# Side-chain replacements in a minibinder against an RWD domain-containing protein

The binder covers two patches on its target, an RWD domain-containing protein from Dikarya. The first centres on a helix near the target's N terminus, where acidic side chains lie beside a largely nonpolar surface. The second, much later in the chain, offers proline and phenylalanine among basic residues. The binder is a helical protein of 94 residues.

Target sequence: MPSQEQVEEIDAIKAIYPESLKELGPSIFNITIPEHQDVVVQMSFPEKYPEEGPNILQVNTLNTRKYFDNDYIEKNIVELLQQTFRPGEVVVFELIGEINAFLEKYLEEHKSQIEELTKKAEQQQQEKNAPKQKSVQSPPAAIPNSNQPTIDVFEGWTISDPIVDRGSTFIAYAREVHSVEEAKHYLALLLTDRKIAKAAHNMNTWRIKGENGVTYQDCDDDGETAAGSRMLHLLTIMDAWNVMVVVSRWFGGTHLGPDRFKHINSATRDAIVKGGFDIKTKK

Starting binder sequence: SSRPMTFREFLRLFREILEDEEAREAFEELSIRERAIAFKFMFLVASGAAEGTGFSMGADMDLESAIMVFKEIVKDVKENPDEYEEYVEEKARQ

Structure prediction before any mutation:
């Protein structure tokens, strides 16, 4: 009977890689490597797995033009298992990742040899026709004077230091607010600023305590997925009340992935601390 | 008070999350590459290795909250797969 740890591992692998696991018998599986489906690793799992590690029974490589030495590949996969396995921890997902990385390196290191074998096969296929090959590709400011209004749209806002990363810029603006109507008013006013209006995203949030003990909390991603809820969560952790925060992002041409949330949170925290909104009102 | 999850605890949570029909359907819309990226990133979050991202998935979190975080991660990975791949690869080197 497999351990509960192994059952949970098998279920996870099936969800991630639905065509990779094939049970051959009690405790024996074929593992087809995702993205290298011409490599199949046969493994046995001892009864005490994951306290004891699995065994590599064989490695099948199905494409000899890509995989020149099965013994070398099998030896490296056995070594990867030995380096990756830790007693008490399931290993299959991590091992699949290590094998993928190894195979990518193997194929890159043998790239010219693979290309040569491919050209040989194509030349034998094309011996009936002379190739004809011709490939050409080429191949196809004014600054107006502005009248400055006397209204300072930044009055009452605390502004974070800018964070610049891979061309993107993040700035947070924090201000005191006491009603949802007030928050919406100041948001609209802030967005009349030309630079802020041109930001790719103006994500925002507020946390407001009303007079009767009712609270109002809201956020808006403004196209930066999950950003508003993350800012709201940060304000919740900081116990910040009667405040709104706007984070503006000017996009620099490079996507930042999860690092953008680091910058959004850092800018938000900076604005909150500079404005004193992290100080509890009853202390 | 929030404890990072072990990989074993994370696998159990992952299995429970996928019992939710909407979460499973969202995950299954990912490519195989995207599923692996999302799974790796979720474990970084659950193990405390992604604290700067603002995602939270601690051992104390109720299942409904974990499902919502899961769905947010799945959506963001689908929209930004290369950036998430770079992130998880960089963390694996640390």
């Amino acid at each position: 009977m497999p351990s509960q740890e192994q059952v949970e591992e098998i279920d996870a692998i099936k969800a991630i890689y639905p065509e990779s696991l094939k049970e051959l018998g009690p405790s024996i599986f074929n593992i087809t490597i995702p993205e290298h489906q011409d490599v199949v690793v046969q493994m046995s799992f001892p009864e005490k797995y994951p306290e004891e590690g699995p065994n590599i029974l064989q490695v099948n490589t199905l494409n000899t033009r890509k995989y020149f030495d099965n013994d070398y590949i099998e030896k490296n996969i056995v070594e990867l298992l030995q380096q990756t396995f830790r007693p008490g921890e399931v290993v299959v997902f991590e091992l699949i990742g290590e094998i993928n990385a190894f195979l990518e390196k193997y194929l890159e290191e043998h790239k010219s040899q693979i290309e040569e074998l491919t050209k040989k096969a194509e030349q034998q296929q094309q011996e009936k026709n002379a190739p004809k090959q011709k490939s050409v590709q080429s191949p196809p400011a004014a600054i107006p004077n502005s009248n400055q209004p006397t209204i300072d749209v930044f009055e009452g806002w605390t502004i974070s230091d800018p964070i610049v990363d891979r061309g993107s810029t993040f700035i947070a603006y924090a201000r005191e607010v006491h009603s949802v109507e007030e928050a919406k008013h100041y948001l609209a006013l802030l967005l009349t600023d030309r630079k802020i209006a041109k930001a790719a995203h103006n994500m925002n949030t507020w946390r407001i305590k009303g007079e009767n003990g009712v609270t109002y909390q809201d956020c808006d991603d403004d196209g930066e997925t999950a950003a508003g809820s993350r800012m709201l969560h940060l304000l919740t952790i900081m116990d910040a009340w009667n405040v709104m925060v706007v984070v503006s992002r000017w996009f620099g041409g490079t996507h930042l992935g999860p690092d953008r949330f680091k910058h959004i949170n850092s800018a938000t925290r900076d604005a909150i601390v500079k404005g004193g909104f992290d100080i509890k009102t009853k202390k | 008070s929030s404890r990072p999850m072990t990989f074993r605890e994370f696998l159990r949570l992952f299995r429970e999350i996928l019992e939710d029909e909407e979460a499973r359907e969202a995950f299954e819309e990912l490519s195989i590459r995207e599923r692996a990226i999302a799974f790796k990133f979720m474990f970084l979050v659950a193990s405390g290795a992604a604290e700067g991202t603002g995602f939270s998935m601690g051992a104390d979190m109720d299942l409904e909250s974990a499902i919502m975080v899961f769905k947010e991660i799945v959506k963001d990975v689908k929209e930004n797969p290369d950036e998430y791949e770079e992130y998880v690869e960089e963390k694996a080197r640390q």

All complexes here are modeled, and their binding outcomes are computed rather than measured. Each trial makes one replacement in the parent sequence, meaning the best design so far, and is compared with it.

## Trial 1: F14M

Binder F14, in helix 1, rests against target A12, A15 and I16. Methionine here is predicted to weaken binding greatly. The variant cannot be placed reliably on the target, so its contacts are unknown. A flexible chain may cover these small nonpolar residues less well than a broad, rigid ring.

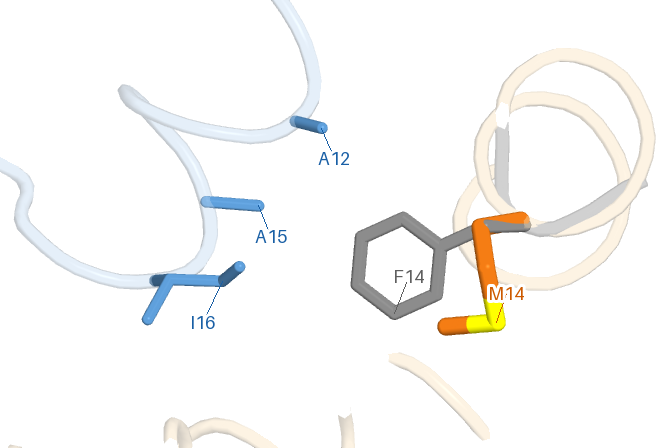
F14M laid onto the parent's pose, with the old side chain gray, the new one orange, and target A12, A15 and I16 blue. Each close-up shows one of several predicted models, with close polar atoms joined by dashes; the discussion ignores those that don't recur across predictions.

## Trial 2: A36R

In helix 3, binder A36 touches target Y17. Replacement with arginine is predicted to leave binding about the same, and alanine stays. R36 keeps that contact and adds a salt bridge to target E35. The cost of desolvating and ordering a long charged side chain may cancel the attraction.

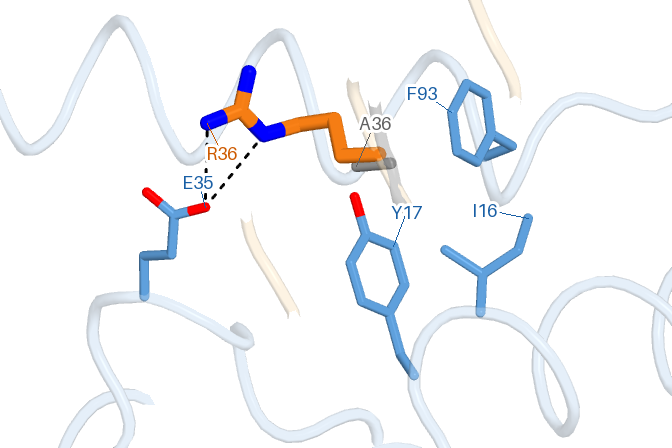
A36R beside target I16, Y17, E35 and F93.

## Trial 3: F39L

Binder F39, also in helix 3, lies against target I16 and F93. The prediction for leucine is that it weakens binding sharply. No dependable model of the complex emerges. Since leucine is also nonpolar, the size or flat shape of the ring probably matters.

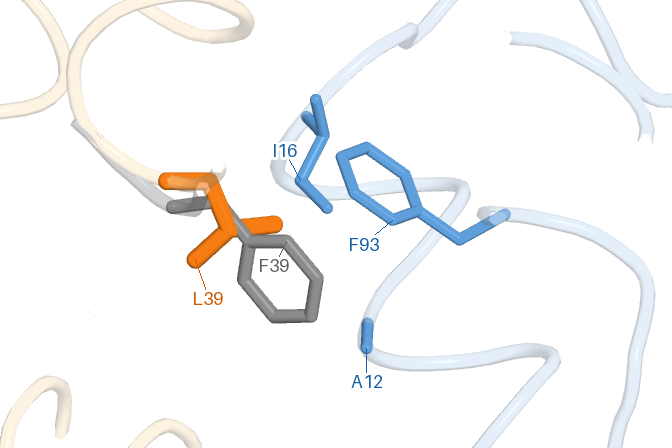
F39L with target A12, I16 and F93.

## Trial 4: R15H

From helix 1, binder R15 leans on target D11 and forms a salt bridge with it. Histidine is predicted to weaken binding. H15 makes a hydrogen bond to D11 instead, and binder F14 loses touch with target A15 and I16. A shorter, mostly neutral side chain likely suits the aspartate less well and disturbs the neighboring packing.

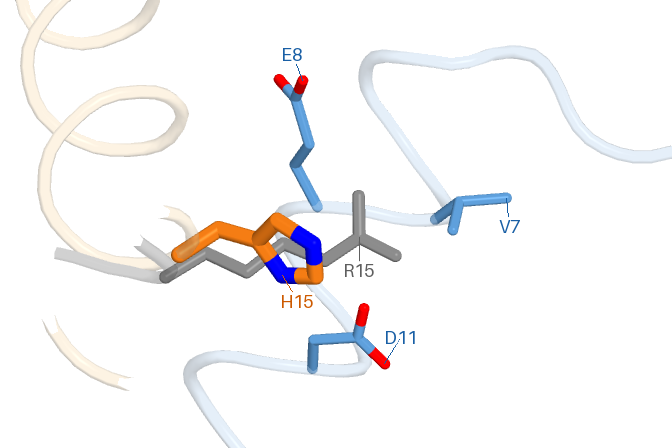
R15H near target V7, E8 and D11.

## Trial 5: E79L

Binder E79, in helix 4, hydrogen-bonds to target T225. With leucine, predicted binding is essentially unchanged, so the starting design remains the parent sequence.

The binder shifts, bringing L79 against target R230, F261 and K262. Binder F55 trades R230 and F261 for target H233, binder G52 loses its backbone hydrogen bond to K262, and binder K75 meets the like-charged R230. These gains and losses plausibly offset each other.

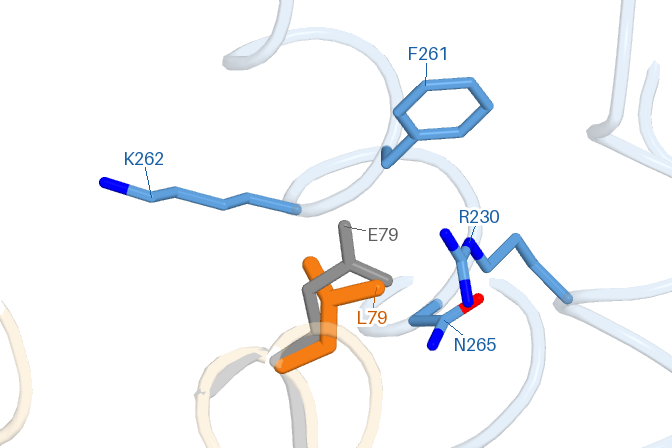
E79L with target R230, F261, K262 and N265, the old binder laid onto the new pose.

## Trial 6: R8K

Binder R8, in helix 1, lies along target E5 and pairs with its charge. Lysine is predicted to strengthen binding, and R8K joins the parent sequence. K8 keeps both the packing and the salt bridge, while binder R15 loses its packing against target D11. Either basic residue complements the glutamate, and the contacts do not explain the gain.

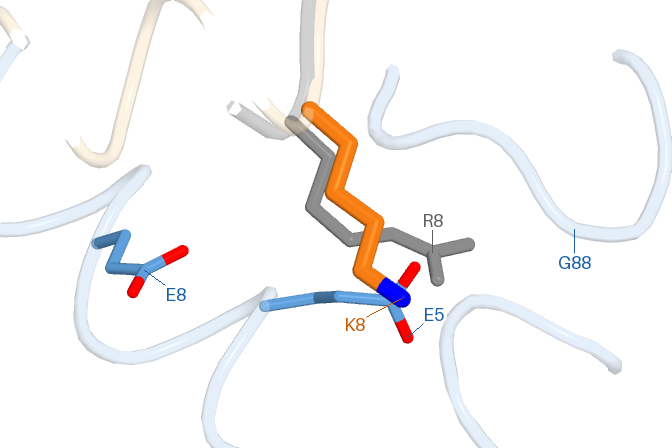
R8K alongside target E5, E8 and G88.

## Trial 7: R35K

In helix 3, binder R35 hydrogen-bonds to the backbone of target A15 and rests on I16. Here lysine is predicted to weaken binding severely. K35 still touches I16, but the hydrogen bond is gone. Arginine's reach and planar array of donors probably let it meet a backbone carbonyl, which has little freedom to move. The same conservative replacement can thus fare very differently at different sites.

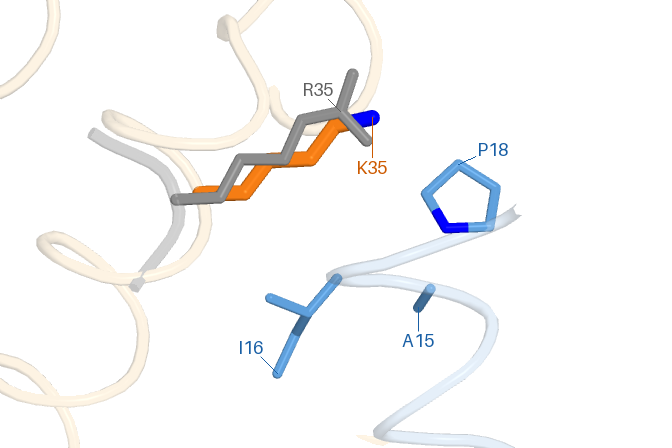
R35K with target A15, I16 and P18.

## Trial 8: L11M

Binder L11, in helix 1, sits against target E9. Exchanging it for methionine is predicted to weaken binding. M11 reaches target A12 as well as E9, so lost contacts cannot account for the result. One possible cost is holding a more flexible chain in place.

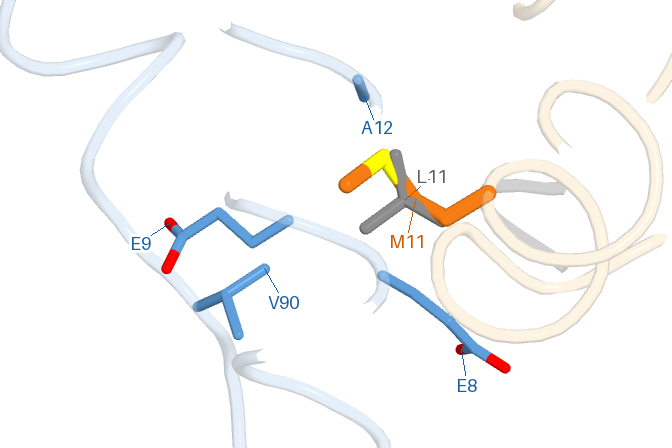
L11M among target E8, E9, A12 and V90.

## Trial 9: N80F

Binder loop residue N80 only grazes target R260. Phenylalanine makes no appreciable difference to predicted binding and is not kept. The ring finds no lasting partner on the target, which likely explains why its added nonpolar surface brings no benefit.

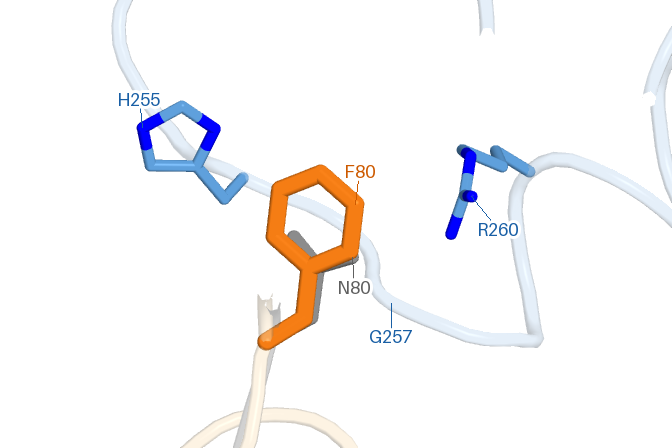
N80F with target H255, G257 and R260.

## Trial 10: T53I

In another binder loop, T53 lightly brushes target R230, P258, F261 and K262. Binding is predicted to hold steady with isoleucine, and the parent sequence keeps threonine. I53 settles against K262, but contact with a mobile lysine may be worth little.

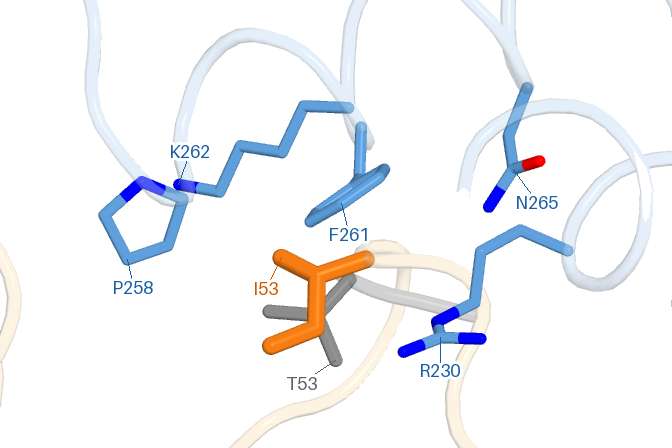
T53I near target R230, P258, F261, K262 and N265.

## Trial 11: F39L

This replacement is now made in the parent sequence carrying K8, where binder F39 still meets target I16 and F93. Again, leucine is predicted to weaken binding greatly.

This time the model shows L39 touching both partners. Binder F27 loses target A15, while binder R15 gains packing on target E8 and D11 and a salt bridge to E8. Leucine seems to reach the same neighbors without filling the space as well, and the added charge pair does not make up for it.

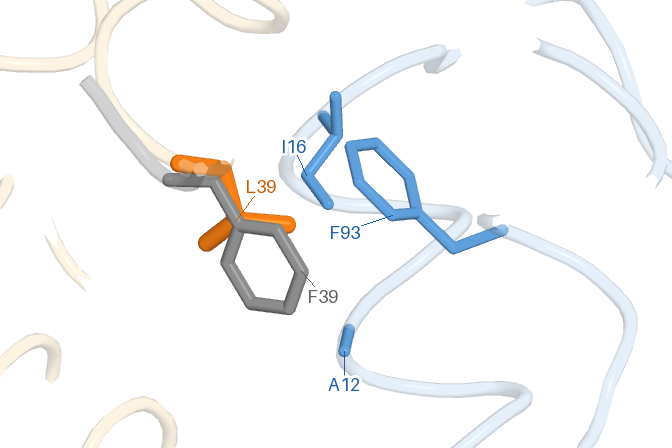
F39L in the K8 background, with target A12, I16 and F93.

## Trial 12: F55W

Binder F55 extends from a loop onto target R230 and F261. Tryptophan is predicted neither to strengthen nor to weaken binding appreciably, and it is not carried forward. W55 retains both partners and adds target A226, while the backbone of binder T53 gains a hydrogen bond to target N265. The site apparently has room for a larger ring but gains little from it.

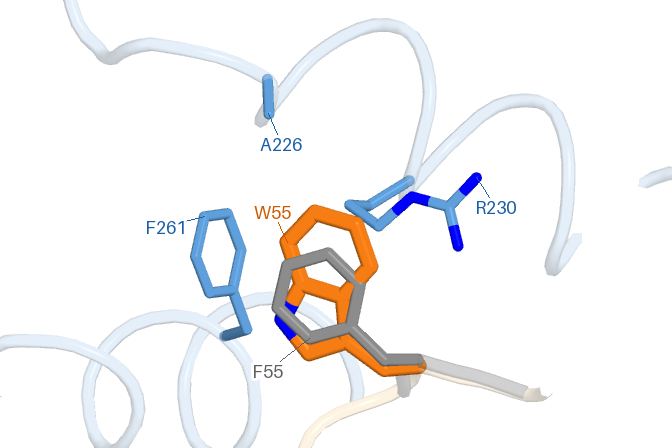
F55W against target A226, R230 and F261.

## Trial 13: N80S

Serine replaces binder N80, the loop residue in marginal contact with target R260. Predicted binding stays about level, and the parent sequence is retained.

The binder moves, and S80 hydrogen-bonds to target R269. Binder F41 and T53 meet target I237 and T236, respectively, and binder E79 forms a salt bridge with target R230. As with E79L, this patch appears to allow alternative arrangements of similar worth.

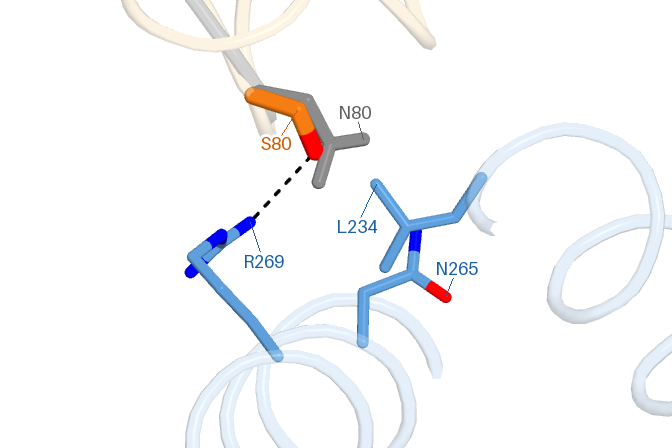
N80S with target L234, N265 and R269, the old binder laid onto the new pose.

## Trial 14: F27P

Binder F27, in helix 2, covers target A15 and I16. Proline is predicted to weaken binding by a large margin. P27 has no persistent contact with the target, though binder R15 gains packing on target E8. Losing the ring is one likely cause. Proline also lacks a backbone NH and may distort the helix, and this trial cannot separate the two effects.

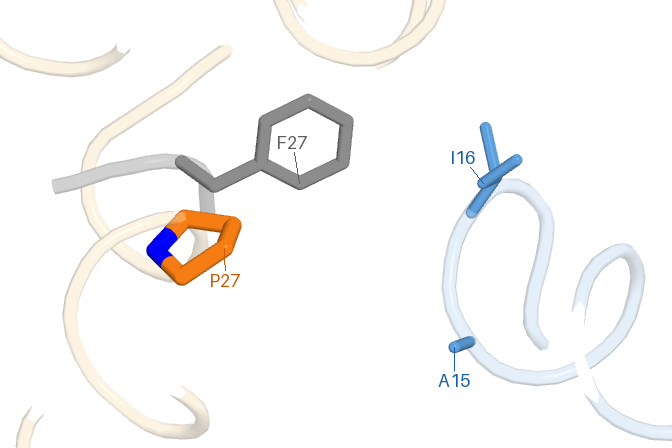
F27P beside target A15 and I16.

## Trial 15: F7Y

In helix 1, binder F7 contacts V90 in a target loop. Tyrosine is predicted to strengthen binding, so F7Y enters the parent sequence. Y7 stays on V90, and binder A36 gains contact with target F93. No hydrogen bond to the target is seen for the new hydroxyl. A small adjustment in packing may be responsible, but the contacts do not settle the cause.

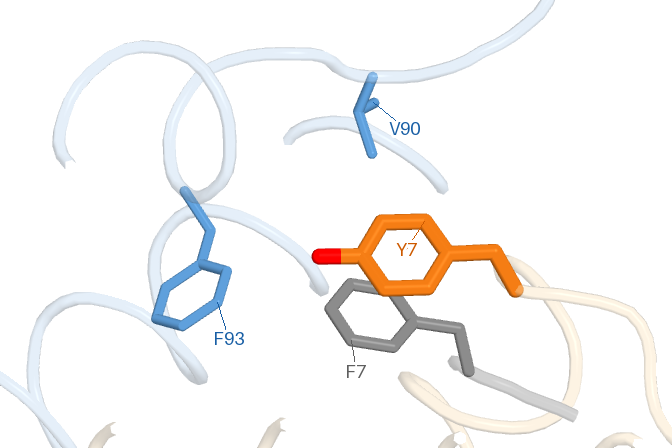
F7Y with target V90 and F93.

## The design with F7Y and R8K

The best design overall carries F7Y and R8K, which together are predicted to strengthen binding relative to the start.

Final binder sequence: SSRPMTYKEFLRLFREILEDEEAREAFEELSIRERAIAFKFMFLVASGAAEGTGFSMGADMDLESAIMVFKEIVKDVKENPDEYEEYVEEKARQ

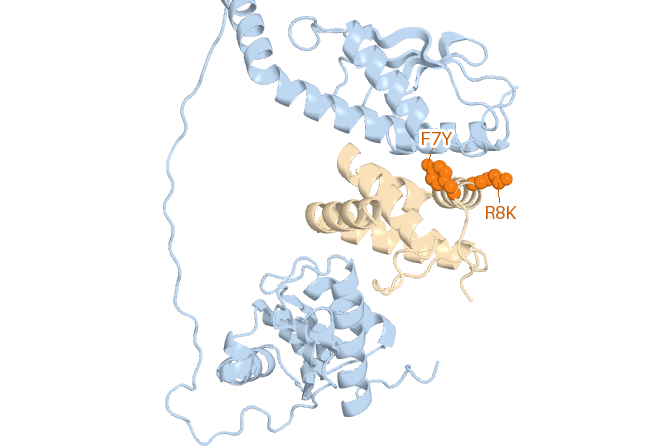
The final complex, with the target pale blue, the binder pale orange, and the changed side chains Y7 and K8 as orange spheres.

## What this target wants from a binder

The predictions favor close coverage of the nonpolar surface formed by target A12, A15, I16 and F93. Binder F14, F27 and F39 supply the aromatic rings, and R35 adds a hydrogen bond to the target backbone. Every replacement tried at these positions is predicted to weaken binding greatly.

Along the neighboring acidic stretch, the models pair binder K8, R12 and R15 with target E5, E8 and D11, although R12 is never varied. They prefer lysine to arginine at binder position 8, arginine to histidine at 15, leucine to methionine at 11, and tyrosine to phenylalanine at 7.

The patch around target R230, P258 and F261 appears more tolerant, since replacements at binder positions 53, 55, 79 and 80 leave predicted binding about the same. Binder F41, Y84 and Y87, which lie against P258, remain untested.

The predictions argue against exchanging the central rings for aliphatic side chains or proline, shortening R35, or giving up the charge of R15. They also give no reason to accept a replacement merely because it adds contacts.